Scientist: The target is a DNA-binding protein, possibly just one domain of it: MEIPEFSEIKQELSELKTMIAADKSSKDFDDLFPSLWYNDEECWKKKGGMAFSTYRSNRYYQCKGGIPDAKVGGRKVWSRDSVMEWVKLSDSELPEYHKKYKTGAKQR

The starting binder is a nanobody, numbered sequentially rather than by an antibody scheme: QVQLQESGGGLVQAGGSLRLSCAVSGISVSTNDMYWYRQAPGKQRELVAIIYSSGSKLYADSAKGRFTISRDNTKNTVYLQMDNLKPEDTAVYYCNAVYDDDSYWGQGTQVTVSS

Computed backbone of the complex, before any changes:
């Protein structure tokens, strides 16, 4: 039986090891998306189109409606695959995207 | 101060071509990501193409195979070559950059594609 704090630390270590391993898996895969994991500012820069403050405050325009693929040390991160799918979306595709991922994000 | 100014729009028949230009000042196109967006009447603004600072390029599905984004670092200018134009490409085209956490837009250039 593990104590709650130890179990949480093991989960964080496993998430970090996964991110490190993915980052080291190869060095020449995609000039467009060289990292395997992206934080919120990096996601924002991949698509542009608004100020970062607008991006942070408007889940509708965020990758996966602001729902991260993982957290490391409390920081949200998105996988390369999630960012690649999201960057290409036109605004007219966002309603179905948010429905697909059940994000709950609405245009305001 | 970052400023963007688009030019090169106009009226063209379906199947035709146009080259849009975006003159940039205040930042370098060689070290900053640059974006083309468009907005048709009654529609939301939509991504068309990106040229990243690395030189790598990304296209929306509607543009892939027909449009080419490029840049001229000497002129500090970004281009959008649009070939095989269709009526659904009719829109105001905007150049965009993000810099120091802000977003900068040109005034737009109208592209009208007749059938």
């Amino acid at each position: 039986m593990e104590i709650p704090e130890f179990s949480e630390i093991k989960q964080e270590l496993s998430e970090l090891k996964t991110m490190i391993a993915a980052d080291k898996s190869s060095k020449d895969f995609d000039d467009l998306f060289p990292s395997l994991w992206y934080n919120d500012e990096e996601c924002w820069k991949k698509k542009g189109g608004m100020a970062f403050s607008t991006y942070r405050s408007n889940r509708y325009y965020q990758c996966k409606g602001g729902i991260p693929d993982a957290k490391v040390g409390g920081r949200k991160v998105w996988s390369r695959d999630s960012v690649m799918e999201w960057v290409k979306l036109s605004d007219s595709e966002l309603p179905e995207y948010h429905k697909k991922y059940k994000t709950g994000a609405k245009q305001r | 101060q970052v400023q963007l100014q688009e030019s090169g729009g106009g009226l063209v028949q379906a199947g035709g071509s146009l080259r849009l230009s975006c003159a940039v000042s205040g930042i370098s196109v060689s070290t900053n990501d640059m974006y083309w967006y468009r907005q048709a009447p009654g529609k939301q603004r939509e991504l068309v193409a990106i040229i990243y600072s690395s030189g790598s390029k990304l296209y929306a599905d509607s543009a892939k195979g027909r449009f080419t984004i490029s840049r001229d670092n000497t002129k500090n200018t970004v281009y959008l070559q649009m070939d095989n134009l269709k009526p659904e490409d009719t829109a105001v085209y905007y150049c965009n950059a993000v810099y120091d956490d802000d977003s900068y837009w040109g005034q737009g250039t109208q592209v009208t594609v007749s059938s």

Where do they meet?

Colleague: All structures and outcomes here are computed predictions, not measurements. The site centres on target residues W44 to F52, where a helix ends, turns through G48 and G49, and runs into another helix. Binder residues Y35, Y37, Y52, N96 and D101 form hydrogen bonds to the backbone of that stretch. The binder's CDR2 also meets a hydrophobic patch at target L32 and F33, while its framework reaches target S90 and D91.

Scientist: The first step is S56->I, in the binder's CDR2. How does it fare?

Colleague: It is predicted to be harmful. Serine lies against target D31 and L32; isoleucine keeps L32 but trades D31 for D28. Binder L58 also loses target F33 and V87, and binder E46 loses target S90, so the branched side chain may shift its surroundings. The starting design remains the running best.

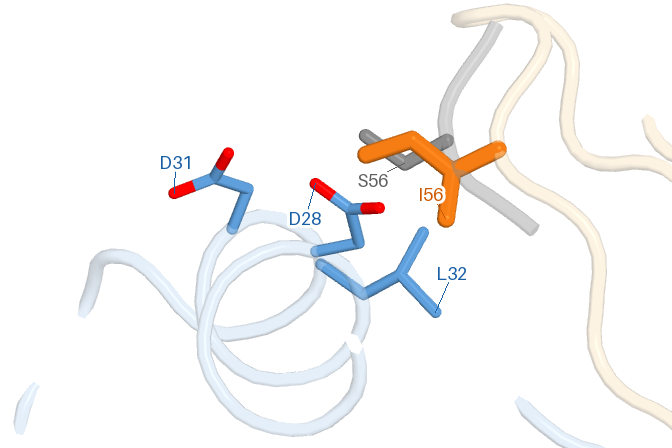
Binder S56->I near target D28, D31 and L32, with the old side chain gray, the new one orange and target residues blue. Here and below, any dashes link polar atoms that lie close in one sampled model; the text follows the consensus of the predictions, so the two can differ.

Scientist: What about S56->R?

Colleague: That swap is predicted to weaken binding and is dropped. Arginine keeps serine's contacts with target D31 and L32 and adds a salt bridge to D31. The contacts alone don't explain the loss, though fitting a long side chain here may cost more than the charge pair returns.

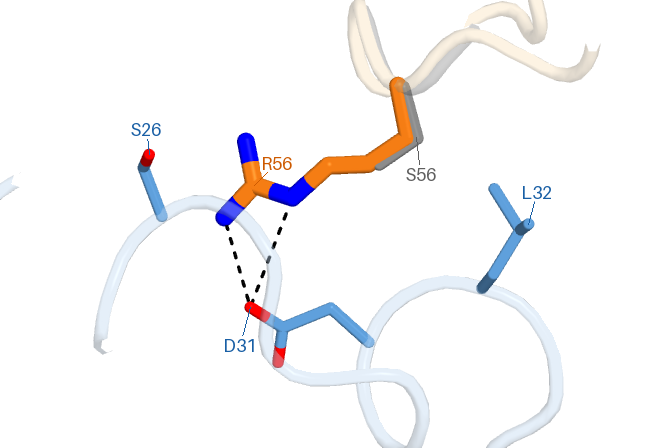
Binder S56->R beside target S26, D31 and L32.

Scientist: And S56->G?

Colleague: Glycine is predicted to strengthen binding, and this becomes the running best. It gives up target D31 and only grazes L32, but nearby binder L58 gains contact with target F29 and L32. Removing the side chain, or freeing the backbone, plausibly lets CDR2 settle against the hydrophobic patch.

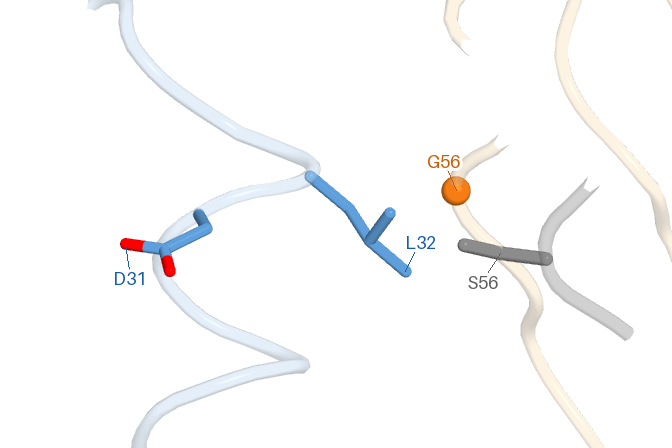
Binder S56->G beside target D31 and L32.

Scientist: With G56 carried forward, what does V98->I do in CDR3?

Colleague: It is predicted to be harmless, with no real gain, so valine stays. Valine rests against target W44 and G48, and isoleucine holds both while also reaching K45. There seems to be room for an extra carbon but little reward for it.

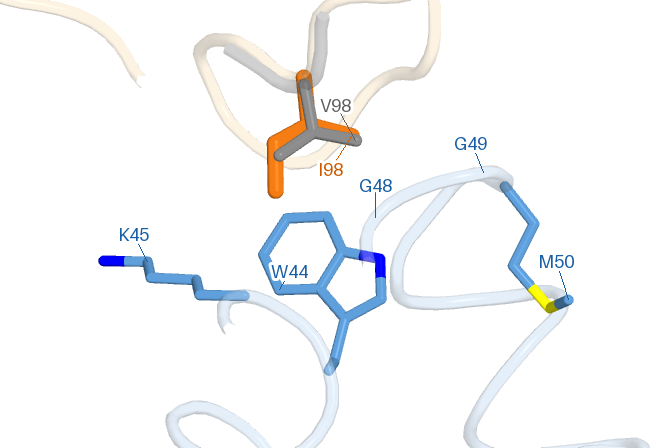
Binder V98->I among target W44, K45, G48, G49 and M50.

Scientist: How does D33->Y, in the binder's CDR1, turn out?

Colleague: Predicted binding is far weaker, and aspartate is retained. It only brushes target K45, whereas tyrosine sits against that lysine. The closer contact doesn't account for the drop. Possibly the negative charge matters near target K45 and K46, or the ring is awkward to accommodate.

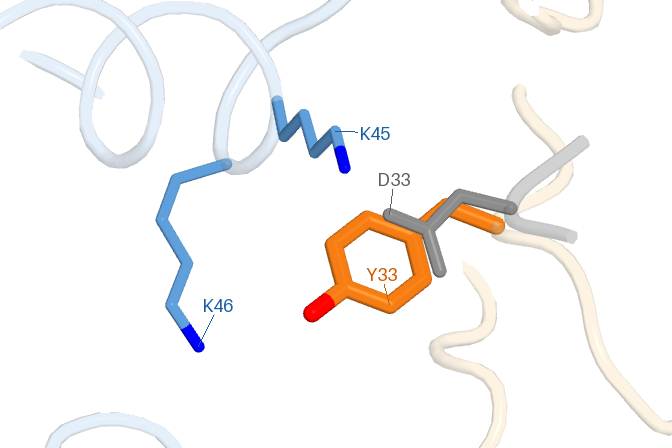
Binder D33->Y next to target K45 and K46.

Scientist: The next step is D101->H, in CDR3.

Colleague: This one is predicted to be helpful and joins G56 in the running best. Aspartate puts a negative charge close to target E41, itself negative. Histidine instead hydrogen-bonds to E41 and leans on both E41 and W44, while preserving the contact and backbone-to-backbone hydrogen bond with target F52. The gain probably comes from turning a repulsion into a polar partnership, with some added surface from the ring.

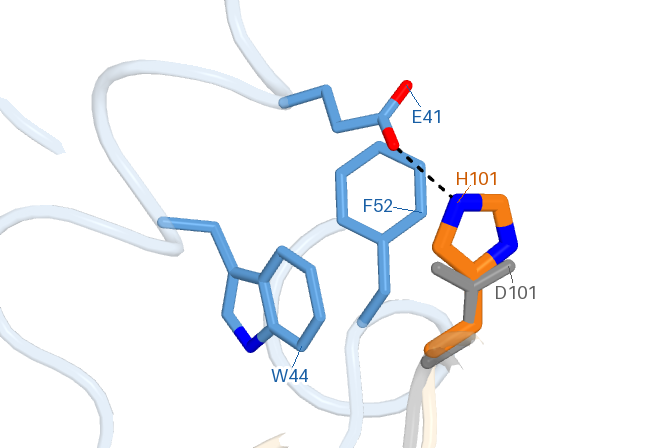
Binder D101->H with target E41, W44 and F52.

Scientist: What happens with Y52->V, in the binder's CDR2?

Colleague: The prediction is a large loss of binding, so the swap is discarded. Tyrosine touches target L32 and K46 and hydrogen-bonds to the K46 backbone. With valine, the binder has no reliable placement, leaving no new contacts to interpret. Valine lacks both the reach and the hydroxyl of tyrosine, which may be why.

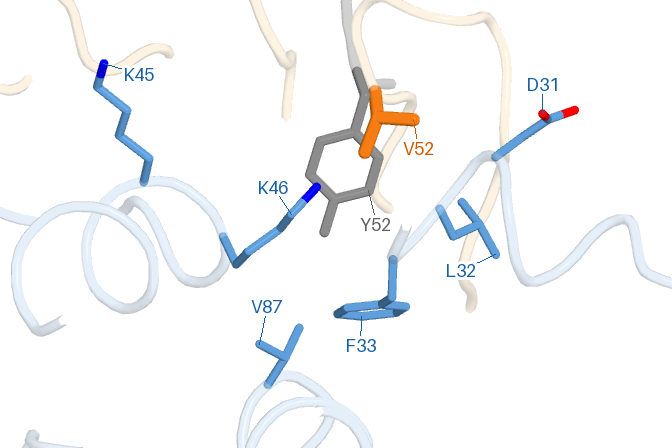
Binder Y52->V with target D31, L32, F33, K45, K46 and V87.

Scientist: And S103->A, in CDR3?

Colleague: Predicted binding is essentially unchanged, and the running best keeps serine. Either residue lies against target M50, which suggests that the serine hydroxyl contributes little and a small side chain is enough.

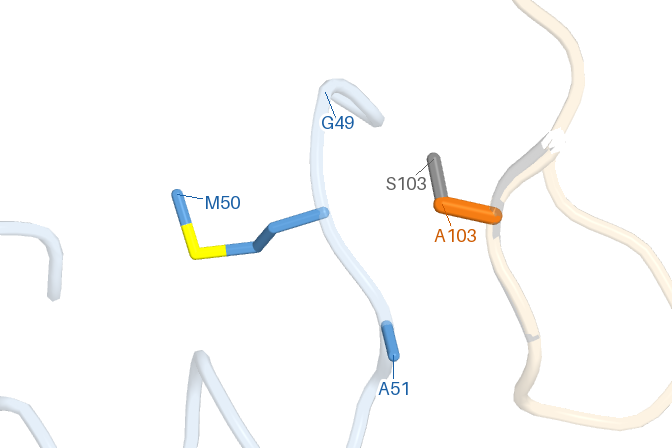
Binder S103->A near target G49, M50 and A51.

Scientist: Back at binder position 52, how does Y52->L do?

Colleague: It is predicted to be very harmful, and tyrosine stays. The modelled complex is too uncertain to say what replaces the contacts with target L32 and K46. Leucine is longer than valine, but greasy bulk apparently cannot stand in for an aromatic ring with a polar tip.

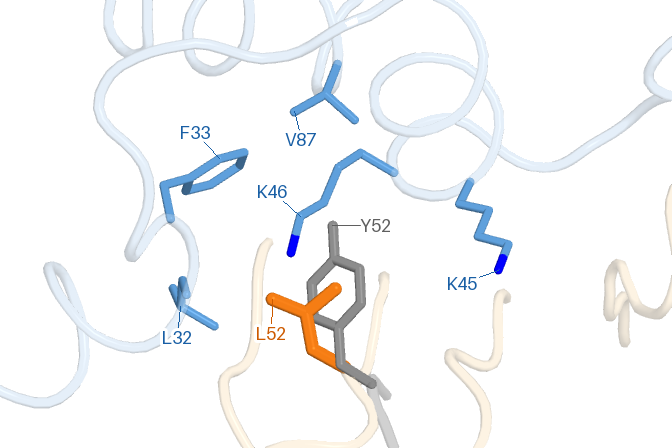
Binder Y52->L with target L32, F33, K45, K46 and V87.

Scientist: What about Y52->I?

Colleague: Isoleucine is also predicted to weaken binding greatly and is set aside. Again no trustworthy arrangement emerges. Like valine and leucine, its side chain cannot hydrogen-bond to the backbone of target K46, although these swaps don't separate the loss of that bond from the loss of the ring.

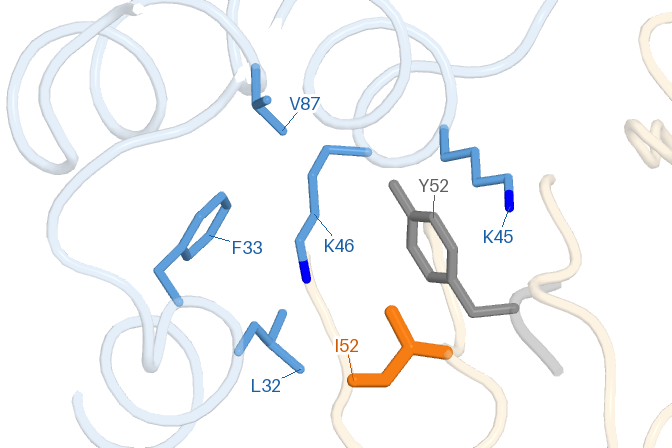
Binder Y52->I with target L32, F33, K45, K46 and V87.

Scientist: In CDR1, what comes of Y35->H?

Colleague: Binding is predicted to weaken, so the running best stands. Tyrosine hydrogen-bonds to the backbone of target K45 and covers K47 and G48. Histidine bonds to the K47 backbone instead and rests on K47 alone. Since a hydrogen bond survives, the smaller ring's reduced coverage of the helix end is a likely cause.

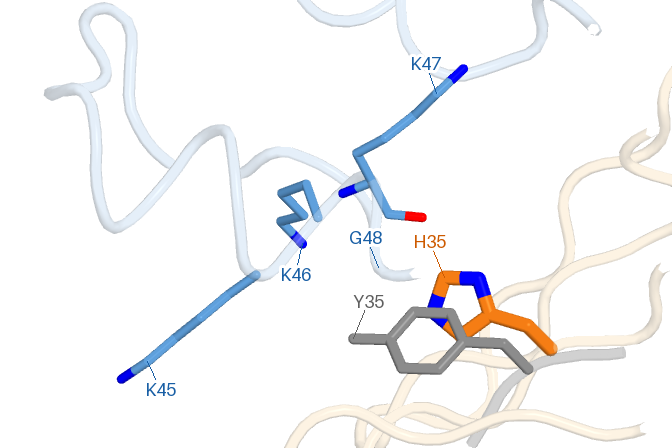
Binder Y35->H beside target K45, K46, K47 and G48.

Scientist: How does S103->Y fare in CDR3?

Colleague: That step is predicted to be harmful and isn't kept. Serine touches only target M50, while tyrosine spreads over G49, M50 and A51, and binder R45 also gains contact with G49. However, binder N96 loses its hydrogen bond to the G49 backbone, and binder W105 loses its contact there. The ring seems to win its own contacts by displacing more useful ones.

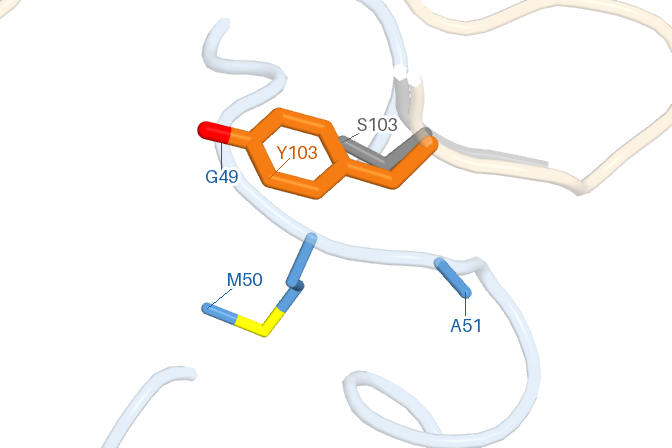
Binder S103->Y near target G49, M50 and A51.

Scientist: D102->K reverses a charge in the same binder loop. What follows?

Colleague: The swap is predicted to be neutral, and aspartate remains. Both residues merely skim target W44 and A51. Charge seems to matter little at this lightly engaged position, even though its neighbour, binder H101, is closely involved with the target.

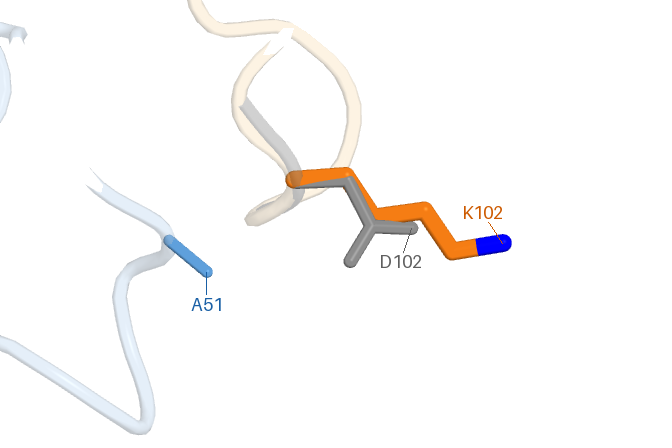
Binder D102->K near target A51.

Scientist: What does Y35->W do in CDR1?

Colleague: Tryptophan is predicted to strengthen binding and enters the running best alongside G56 and H101. It lies across target K45, K47 and G48, and the hydrogen bond moves from the K45 backbone to that of K47. Histidine also bonds to K47, so the broader ring is the likelier advantage. Elsewhere, binder L47 gains a backbone hydrogen bond with target S90, while binder Q44 loses its bond to target Q107. Binder Y52 and L58 also part from target L32 and V87, respectively, so a wider adjustment may contribute.

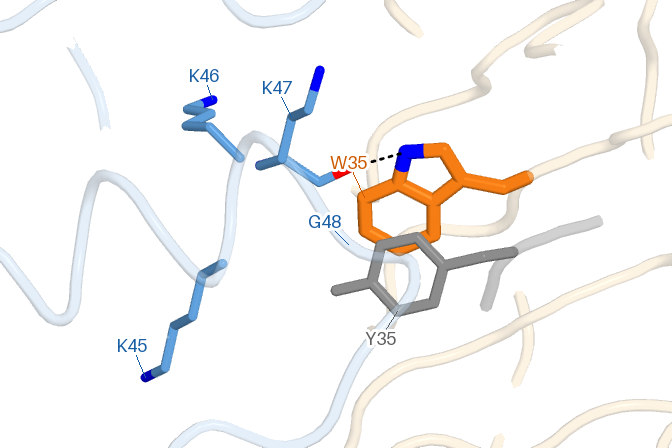
Binder Y35->W beside target K45, K46, K47 and G48.

Scientist: On that design, what about L58->A in CDR2?

Colleague: Weaker binding is predicted, so leucine is kept. It sits against target F33, whereas alanine leaves F33 and meets F29 and K88. Binder Y52 regains target L32, but binder D61 comes near target E93, another negative charge. Both the lost hydrophobic contact and that repulsion could be responsible.

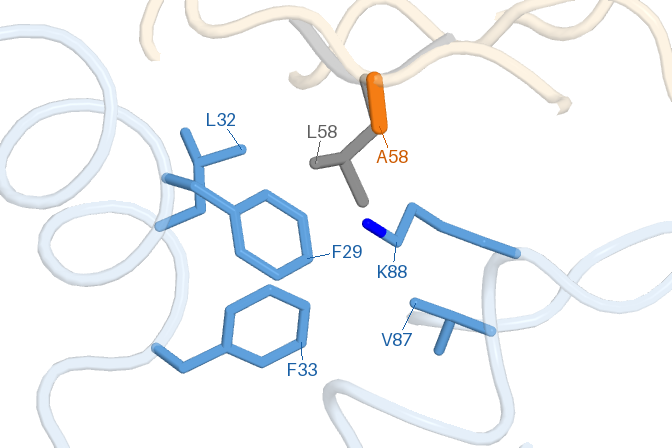
Binder L58->A among target F29, L32, F33, V87 and K88.

Scientist: And Y52->D, in the same loop?

Colleague: It is predicted to be severely harmful and is dropped. In the running best, tyrosine contacts target F33 and K46 and hydrogen-bonds to the K46 backbone. Aspartate loses all of this and touches only target L32. A short, charged side chain appears to be no more a substitute than the aliphatic ones.

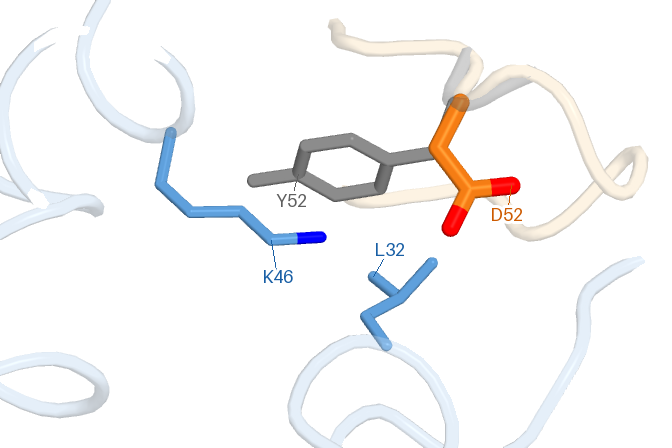
Binder Y52->D near target L32 and K46, with the old binder laid onto the new pose.

Scientist: What is the effect of Y59->R, also in CDR2?

Colleague: It is predicted to be harmless but no improvement, so tyrosine stays. Neither residue makes a consistent contact with the target. Binder K64 is no longer close to target K88, while binder D61 approaches target E93, so one like-charge pairing may simply be exchanged for another.

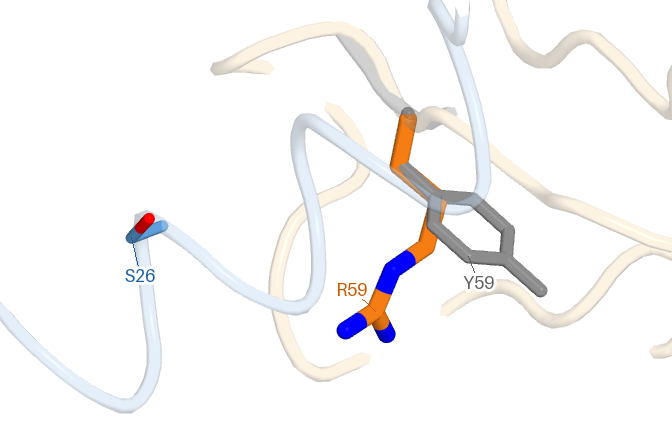
Binder Y59->R with target S26.

Scientist: How does G56->W turn out in that loop?

Colleague: This swap is predicted to weaken binding, and glycine remains. Tryptophan presses against target L32, which glycine hardly reaches, and binder Y52 regains L32 too. But binder L58 loses target F33. Together with isoleucine and arginine, this suggests that bulk at position 56 costs more than its contacts earn.

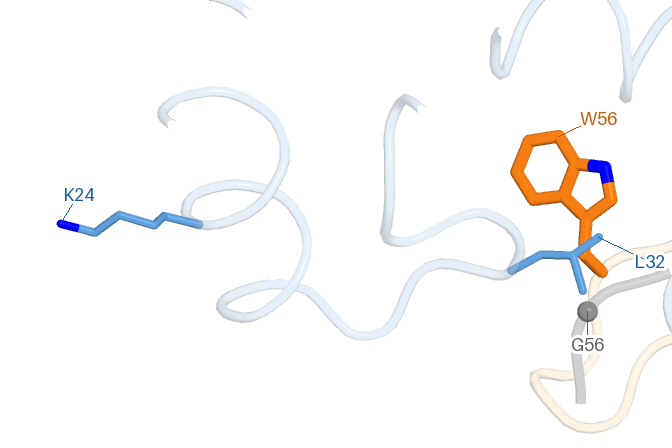
Binder G56->W near target K24 and L32.

Scientist: Which design comes out best overall?

Colleague: The one carrying Y35->W, S56->G and D101->H, which is predicted to bind far better than the start and has a confidently modelled interface: QVQLQESGGGLVQAGGSLRLSCAVSGISVSTNDMWWYRQAPGKQRELVAIIYSSGGKLYADSAKGRFTISRDNTKNTVYLQMDNLKPEDTAVYYCNAVYDHDSYWGQGTQVTVSS

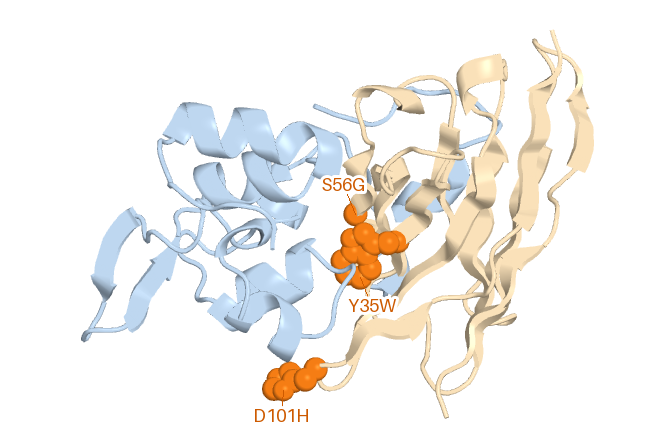
The whole final complex, with the target pale blue, the binder pale orange and the side chains that differ from the start as orange spheres.

Scientist: So what does this target want from a binder?

Colleague: The predictions favor aromatic side chains that cover the helix end at target K45 to G48 and hydrogen-bond to its backbone. At binder position 35, tryptophan does better than tyrosine, and histidine worse. At 52 they strongly favor tyrosine over valine, leucine, isoleucine or aspartate. At 101 they prefer histidine, a ring that can bond to target E41, over a like charge. Near the hydrophobic patch, they favor glycine at binder 56 and leucine at 58, against target F33.

Around target G49 and M50, they favor a small residue at binder 103, leaving N96 and W105 their contacts. Binder positions 59, 98 and 102 tolerate the swaps tried without gaining from them. The changes they argue against are bulk at 56 or 103, smaller side chains at 35, 52 or 58, and tyrosine in place of binder D33. Several of those add contacts and still weaken predicted binding, so each new contact is best weighed against what its neighbours lose.